The binder, an antibody Fv, covered a patch of the YebF-like protein from Enterobacterales where short helical stretches and loops meet the side of several strands. Every binding outcome and structure described here came from a model, and none was measured.

Target sequence: MNKTGLGLAIALLTMAGLSTAAQAQEQRTAKVAQCAGLQPAEVAAQVKRDFLQNRITRWEADKKLLGTATPIAWVSPDAISGKDQVWQVPLRVRGTRLDTTYHVTLNCNSGEITYGAPQ

Starting design: VH: QVQLVQSGAEVKKPGASVKVSCKASGYTFTSSNMHWVRQAPGQGLEWMGRIVPRNGYTKYAPRLQDRVTMTRDTSTSTVYMELSSLRSEDTAVYYCARKTYDTFEPSFYWGQGTTVTVSS VL: DVVMTQSPLSLPVTLGQPASISCKSSQSVTDIGGNSFFNWFQQRPGQSPRRLIYEASNRDSGVPDRFSGSGSGTDFTLKISRVEAEDVGVYYCMQNMHYPITFGQGTRLEIK

Modelled complex:
């Protein structure tokens, strides 16, 4: 028990660091419909919708951080940047416990969407 | 407190280029976008473009996109706007302006302006 | 480009009286969720612009409560309930929903 407890603690720290970063990076990359040709306002709406409908409902740590499964989400179109249909989207989220920002990358050619950790 | 300090006034001849700097302080430089807006004498405001300091990406007004270049230096918290092939109609006050997106109460802070005079 | 049309372009007002400025956009600057990407700026003589109102109706920090904004879609209004001498200047509307970002032509407020 003591040897297992110490090994689990070391493995949990390493696995928590690697596992959290790796799982956040892998779980935070998903596929959505291709969206080439959208304007920034449409990109904003797509990212907001994807977050609210498809992501936050499954992200238990983020729900705890925010204090809700139904936060308010906001994207300013003039804050969106991108080249070649790859968009960088600052997604502002207001929960009951705090406000935070997700930096989202949406590739409209491939449909790949990646959420950074909340900041 | 947020401060945006721009470089001093410039006098240029037609066909030259001008590079205006905007040094930011009082906030995390990469947490906001930097816009450039100009104002010809007695005229209204014209948006020139925006740079994202986080990644260096730019968006330019279509009227200017073949002549304007915006860059940033994250080590000095400074953005630059360069306008080439200057014409007399480019005579204006040039503003940098910080626009935040890290709160639901966004702010929009303006530099003091840089006068650029283009005359033969 | 989204054209922002202000009226009036010149607005003489007696001190202590209300003032109202209209701005119309050539396309909607309000998204399907009701968020308006619309702003009001004030430029006092010889100064840099200052934002007064963001998201159509929210006063920026330090803006007196005599300023209020309203509207949605394509029609927006800035009101000053009691004009003071310090309110002299040019007022601009701005939309930030569509690129390029565009401003109205300005409304010059004067004390008559």
């Amino acid at each position: 028990m003591n040897k297992t407890g110490l090994g689990l603690a070391i493995a949990l720290l390493t696995m928590a660091g690697l596992s959290t970063a790796a799982q956040a990076q892998e779980q935070r990359t998903a596929k959505v419909a291709q969206c080439a040709g959208l304007q920034p306002a449409e990109v904003a709406a797509q990212v907001k919708r994807d977050f609210l409908q498809n992501r936050i409902t499954r992200w238990e740590a983020d729900k705890k951080l925010l204090g809700t499964a139904t936060p308010i989400a906001w994207v300013s179109p003039d804050a969106i940047s991108g080249k070649d249909q790859v968009w960088q989207v600052p997604l502002r989220v207001r929960g009951t416990r705090l406000d935070t920002t997700y930096h989202v990358t949406l590739n409209c050619n491939s449909g790949e969407i990646t959420y950074g950790a909340p900041q | 407190q947020v401060q945006l300090v721009q470089s001093g006034a410039e006098v240029k001849k037609p066909g030259a280029s001008v590079k205006v700097s905007c040094k930011a302080s009082g906030y995390t430089f990469t947490s906001s976008n930097m816009h450039w807006v100009r104002q010809a004498p007695g005229q209204g405001l014209e948006w020139m473009g925006r740079i994202v300091p986080r990644n260096g990406y730019t968006k330019y007004a279509p009227r200017l996109q073949d002549r304007v270049t915006m860059t940033r230096d994250t080590s000095t918290s400074t953005v630059y706007m360069e306008l080439s092939s200057l014409r007399s109609e480019d005579t204006a006050v040039y503003y940098c302006a910080r626009k935040t997106y890290d709160t639901f109460e966004p702010s929009f802070y303006w530099g003091q302006g840089t006068t650029v005079t283009v005359s033969s | 480009d989204v054209v922002m049309t202000q009226s009036p372009l010149s607005l003489p007002v007696t001190l202590g009286q209300p003032a109202s400025i209209s701005c119309k956009s050539s396309q909607s600057v309000t998204d399907i969720g009701g968020n308006s990407f619309f702003n009001w700026f004030q430029q006092r003589p010889g100064q840099s612009p200052r934002r007064l109102i963001y998201e159509a109706s929210n006063r920026d920090s330090g803006v007196p409560d005599r300023f209020s904004g309203s509207g949605s879609g394509t029609d927006f209004t800035l009101k000053i309930s009691r004009v003071e001498a310090e309110d002299v200047g040019v007022y601009y509307c701005m939309q930030n929903m569509h690129y390029p970002i565009t401003f109205g032509q300005g409304t010059r407020l004067e004390i008559k």

Binder residues carry H: for the heavy chain or L: for the light chain, and residues without a prefix belong to the target. Numbering runs sequentially along each chain and follows no antibody scheme. Each variant was made from the incumbent, the best design up to that point, and compared with it.

## Variant 1: H:Y101I

The swap H:Y101I in CDR-H3 gave a large predicted loss. The tyrosine had rested against A79 and P90, and with isoleucine the complex could not be modelled with confidence. A shorter, branched side chain probably could not span those two residues as the flat ring had.

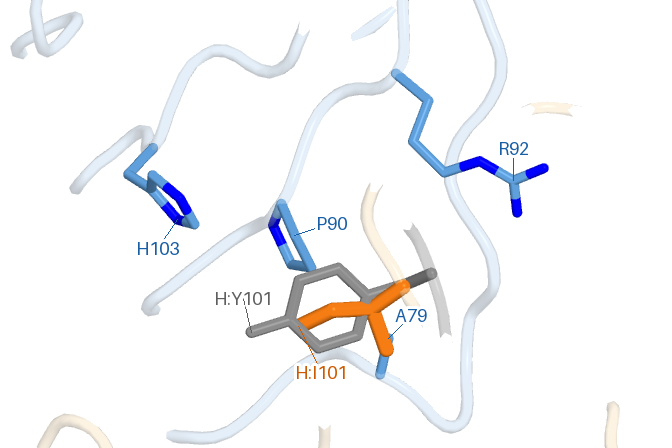
H:Y101I beside A79, P90, R92 and H103, with the old side chain in gray, the new one in orange and target residues in blue. Here and below, any dashes link polar atoms that lie close in one sampled model; the discussion ignores those that don't recur across predictions.

## Variant 2: H:R50F

H:R50F, in CDR-H2, was far inferior by the score. The arginine had hydrogen-bonded to the backbone of D78 and I80, and no reliable binding geometry emerged without it. Phenylalanine cannot donate hydrogen bonds to backbone carbonyls, which may explain the loss.

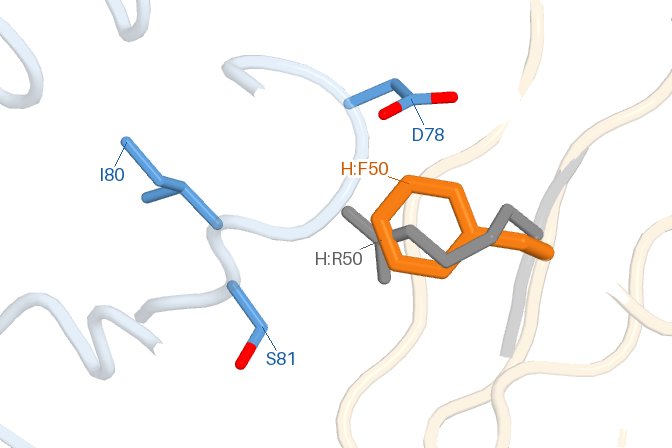
H:R50F laid onto the earlier design's pose, near D78, I80 and S81.

## Variant 3: H:F104G

Removing a CDR-H3 ring with H:F104G brought a large predicted loss. The phenylalanine had lain across I72, R92, V93 and R94 on the target's strands, whereas the variant's placement was uncertain. Glycine presumably left that surface uncovered and may also have loosened the loop.

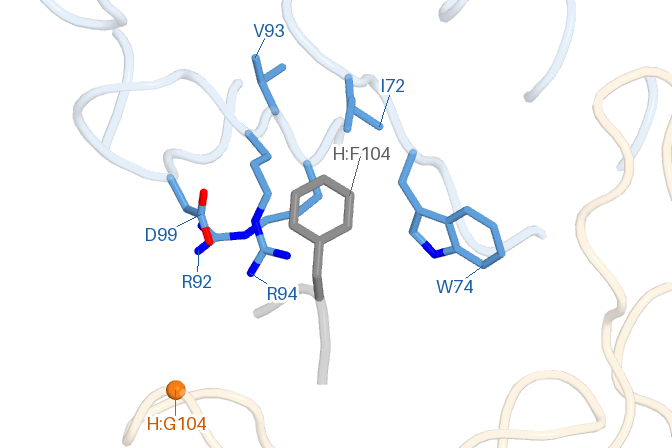
H:F104G overlaid on the earlier design's pose, with I72, W74, R92, V93, R94 and D99.

## Variant 4: H:R54L

With H:R54L in CDR-H2, the design was far inferior by the score. The arginine had leaned against the target's histidine H103, and the leucine variant had no dependable docked position. Hydrophobic contact alone seemed insufficient here, perhaps because arginine's reach or charged tip mattered.

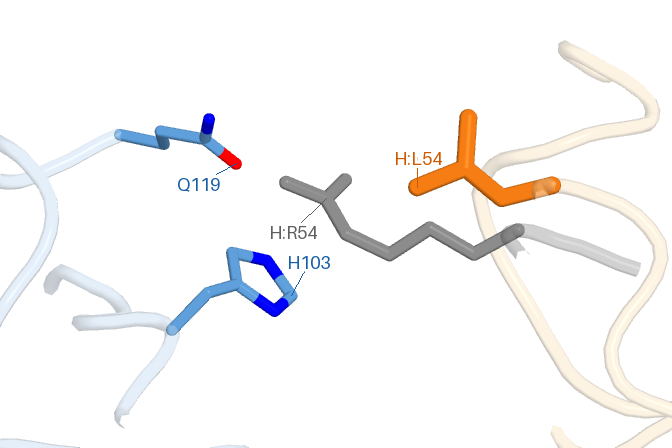
H:R54L placed on the earlier design's pose, next to target residues H103 and Q119.

## Variant 5: L:N35R

A large predicted loss followed L:N35R in CDR-L1. The asparagine had sat against W74, but the arginine variant was modelled too uncertainly to assign contacts. A long, positive side chain may have been a poor match for a site that had held a small, neutral one.

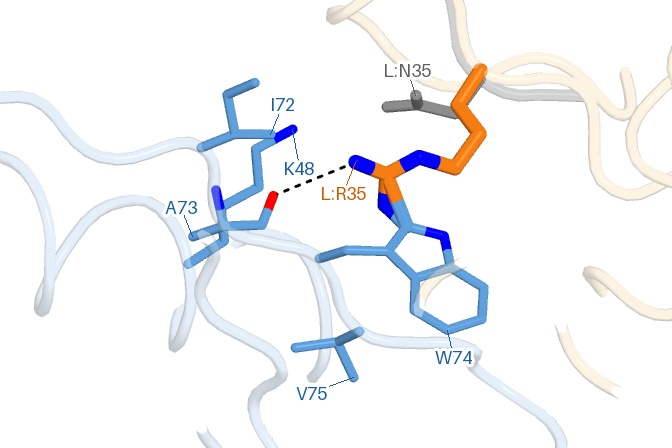
L:N35R among K48, I72, A73, W74 and V75.

## Variant 6: L:Y99F

L:Y99F in CDR-L3 produced a large predicted gain, and this variant replaced the starting design as the incumbent. The tyrosine had touched P40 and D78 and hydrogen-bonded to the D78 backbone. Phenylalanine kept the packing and gave up the bond.

The contacts alone did not explain the gain. One possibility is that burying the hydroxyl cost more in lost hydration than its hydrogen bond repaid.

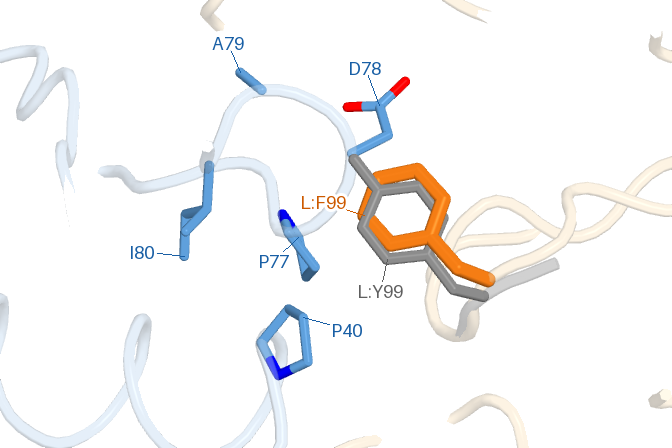
L:Y99F with P40, P77, D78, A79 and I80.

## Variant 7: H:D102S

The CDR-H3 swap H:D102S was far inferior to the new incumbent by the score. The aspartate had lain against R92 and formed a salt bridge with it, while serine yielded no trustworthy complex. Being shorter and uncharged, serine probably could not hold the target's arginine.

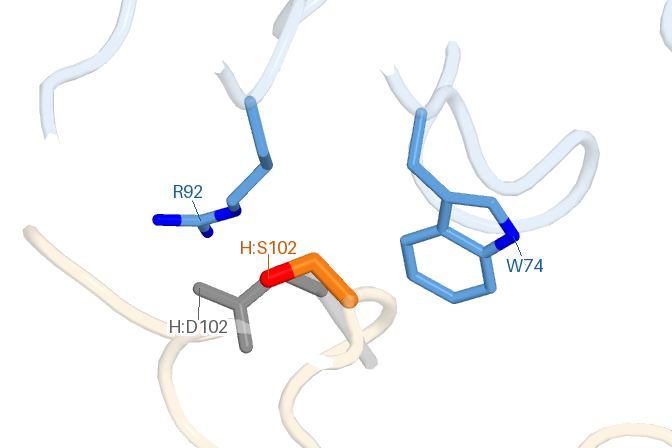
H:D102S near W74 and R92.

## Variant 8: H:F104W

Enlarging the CDR-H3 ring with H:F104W gave a predicted gain, and the swap was carried forward alongside L:Y99F. Tryptophan retained the contacts with I72, R92, V93 and R94, reached W74 as well, and hydrogen-bonded to D99. Next door, H:E105 gained a salt bridge with R94.

An indole offers a broader face than a phenyl ring, plus an NH donor. Either feature, or the neighbouring salt bridge, could have contributed.

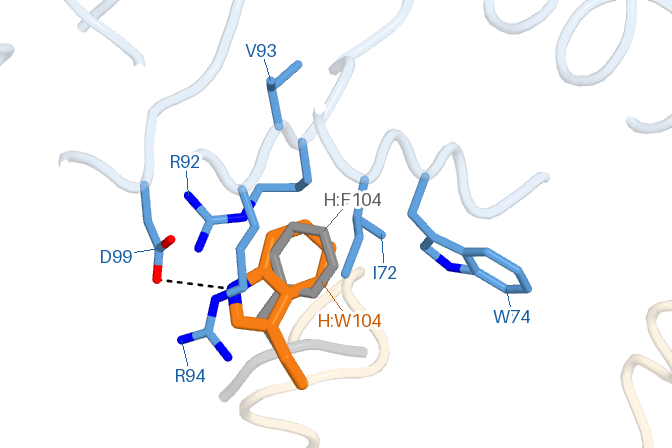
H:F104W against I72, W74, R92, V93, R94 and D99.

## Variant 9: H:R54Q

H:R54Q led to a large predicted loss. In the incumbent, this CDR-H2 arginine both touched and hydrogen-bonded to the target's H103, but the glutamine variant could not be placed reliably. Since neither leucine nor a neutral polar residue had served, the position appeared to depend on arginine's length, charge or flat guanidinium group.

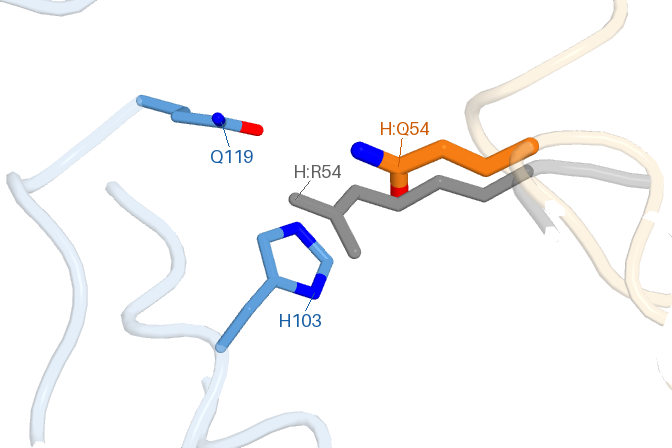
H:R54Q superposed on the earlier design's pose, by target residues H103 and Q119.

## Variant 10: H:D102N

By the score, H:D102N in CDR-H3 was far inferior. Asparagine still rested on R92, but the salt bridge was gone. Because asparagine nearly matches aspartate in size and shape, this pointed to the negative charge as the important feature, in agreement with the serine result.

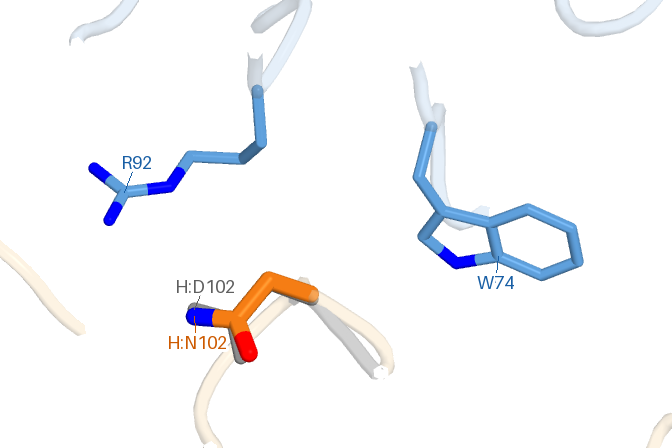
H:D102N alongside W74 and R92.

## Variant 11: H:R54F and L:F37W

Pairing H:R54F in CDR-H2 with L:F37W in CDR-L1 resulted in a large predicted loss. The arginine had bonded to the target's H103, and the phenylalanine had fitted against W74 and P77. The variant's own contacts were uncertain.

Given the earlier swaps at H:R54, losing the arginine may have been enough. Neither of these two swaps was tested alone, however, so their separate effects stayed unknown.

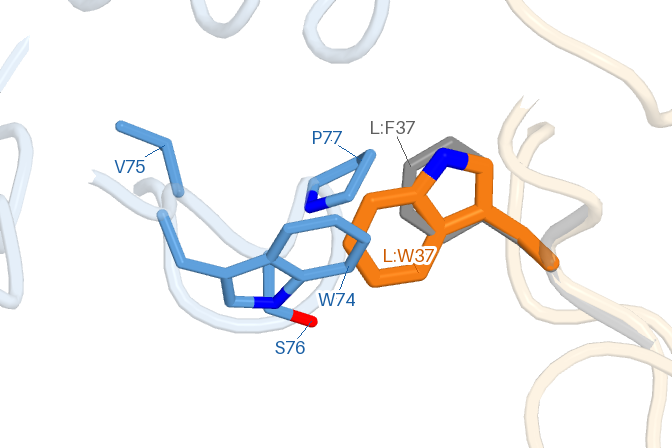
L:F37W laid onto the earlier design's pose, with W74, V75, S76 and P77.

## Variant 12: H:N33I and H:W104F

The variant combining H:N33I in CDR-H1 with H:W104F in CDR-H3 was superior by the score and became the incumbent. Where asparagine had only grazed A79, isoleucine packed against D78 and A79. The restored phenylalanine contacted I72, R92, V93, R94 and D99, but lacked tryptophan's W74 contact and its hydrogen bond to D99. The salt bridge from H:E105 to R94 and the packing of L:I101 on D78 were also lost.

This design differed from variant 6 only by H:N33I, and it surpassed variant 8, which had itself surpassed variant 6. That comparison credited the isoleucine, probably for filling space against the target's short helix. It did not show that the return to phenylalanine helped.

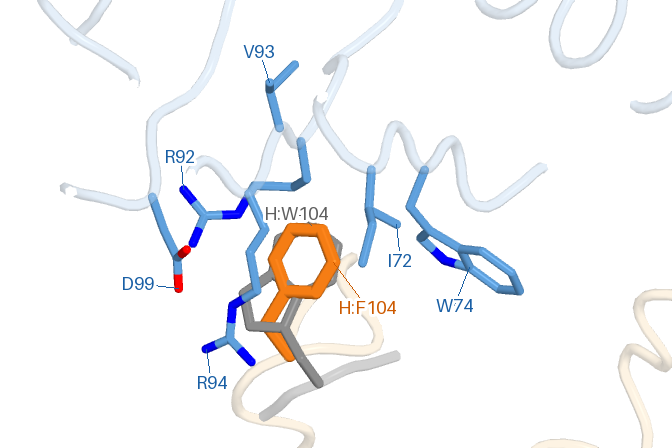
H:W104F facing I72, W74, R92, V93, R94 and D99.

## Variant 13: L:I101N

L:I101N, in CDR-L3, caused a large predicted loss. Both the old and the new side chain made only glancing contact with D78, so the contacts did not account for the result. The isoleucine may instead have supported the binder's own loop packing.

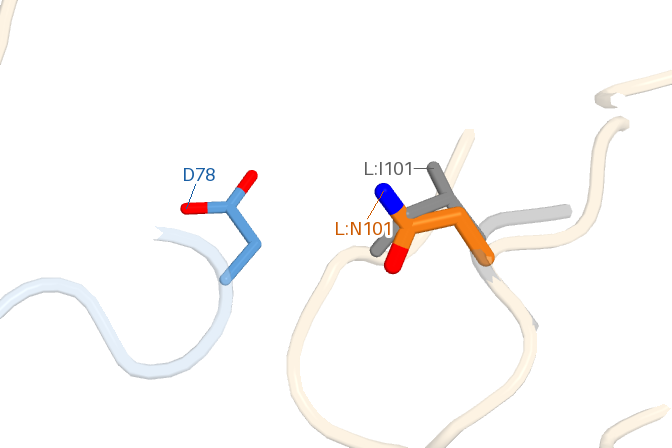
L:I101N and the target's D78.

## Variant 14: H:T103R

H:T103R in CDR-H3 was about level by the score and was not kept. Threonine and arginine both lay against W74. The position seemed to have room for a longer, charged side chain, though the arginine found no new partner.

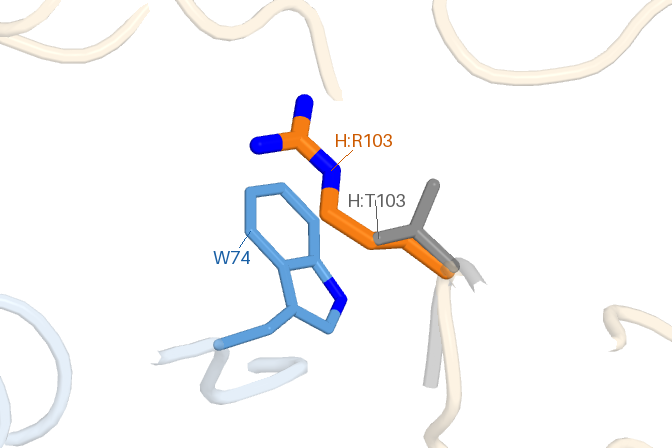
H:T103R next to W74.

## Variant 15: H:R50H

The CDR-H2 swap H:R50H left the design far inferior by the score. Histidine merely brushed D78, losing arginine's hydrogen bonds to the backbone of D78 and I80, and H:H35 also lost its packing on D78. As with phenylalanine, a ring apparently could not replace a long side chain that delivered donors to the backbone.

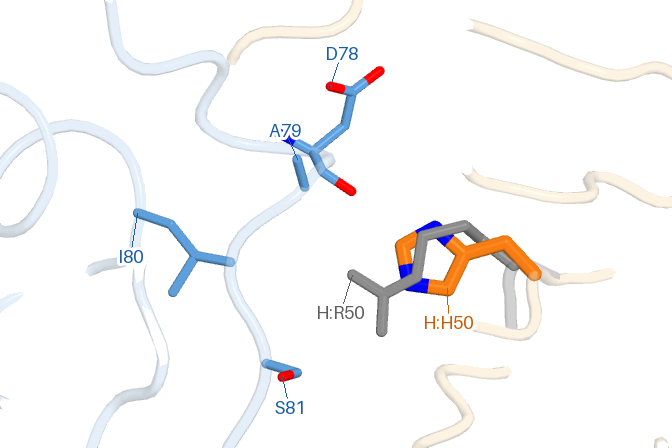
H:R50H near D78, A79, I80 and S81.

## Variant 16: L:N35R

Applied to the current incumbent, L:N35R in CDR-L1 gave a large predicted loss, as it had in the starting design. Arginine kept the contact with W74 but brought its positive charge close to K48. Repulsion between the two plausibly outweighed a new hydrogen bond from the H:Y101 backbone to W74.

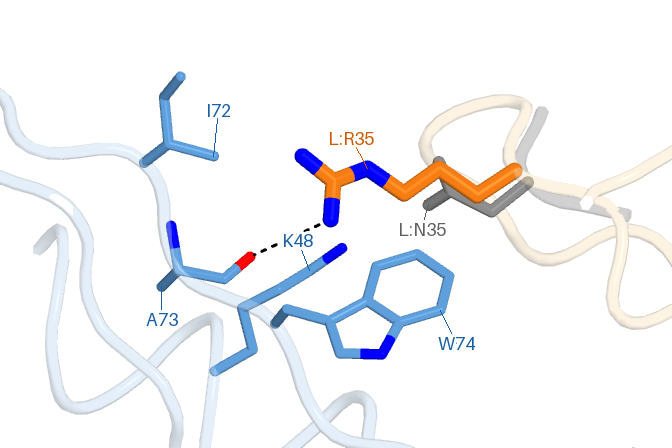
L:N35R with K48, I72, A73 and W74.

## The resulting design

Variant 12 was the best overall and far superior to the start by the score. It carried L:Y99F and H:N33I, with H:F104 back to its starting identity.

Final design: VH: QVQLVQSGAEVKKPGASVKVSCKASGYTFTSSIMHWVRQAPGQGLEWMGRIVPRNGYTKYAPRLQDRVTMTRDTSTSTVYMELSSLRSEDTAVYYCARKTYDTFEPSFYWGQGTTVTVSS VL: DVVMTQSPLSLPVTLGQPASISCKSSQSVTDIGGNSFFNWFQQRPGQSPRRLIYEASNRDSGVPDRFSGSGSGTDFTLKISRVEAEDVGVYYCMQNMHFPITFGQGTRLEIK

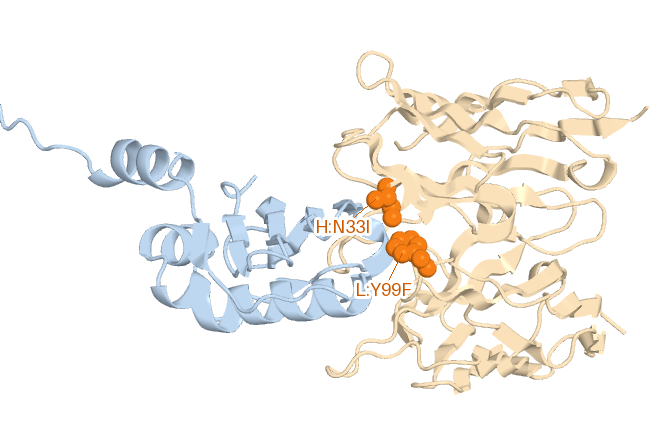
The whole final complex, with the target in pale blue, the binder in pale orange and the side chains changed by H:N33I and L:Y99F as orange spheres.

## What the target wanted from a binder

The predictions favored enclosing the short helix around D78 with a mix of polar and nonpolar groups. Arginine at H:R50 bonded to the backbone, while H:K99 supplied a salt bridge and L:N96 a hydrogen bond to D78, although those two were never varied. Around them, nonpolar side chains were preferred at H:I33, L:F99 and L:I101.

Toward the strands, the predictions favored aromatic rings at H:Y101 and H:F104, where tryptophan also served. They also favored a negative charge at H:D102 opposite R92, and arginine at H:R54 against the target's H103. W74 was surrounded by L:N35, L:F37, L:E55 and H:T103, the last of which tolerated arginine.

The changes to avoid, by these predictions, were replacing either of the CDR-H2 arginines H:R50 and H:R54, neutralizing H:D102, removing the ring at H:Y101 or H:F104, making L:I101 polar, and placing a positive charge at L:N35 near K48.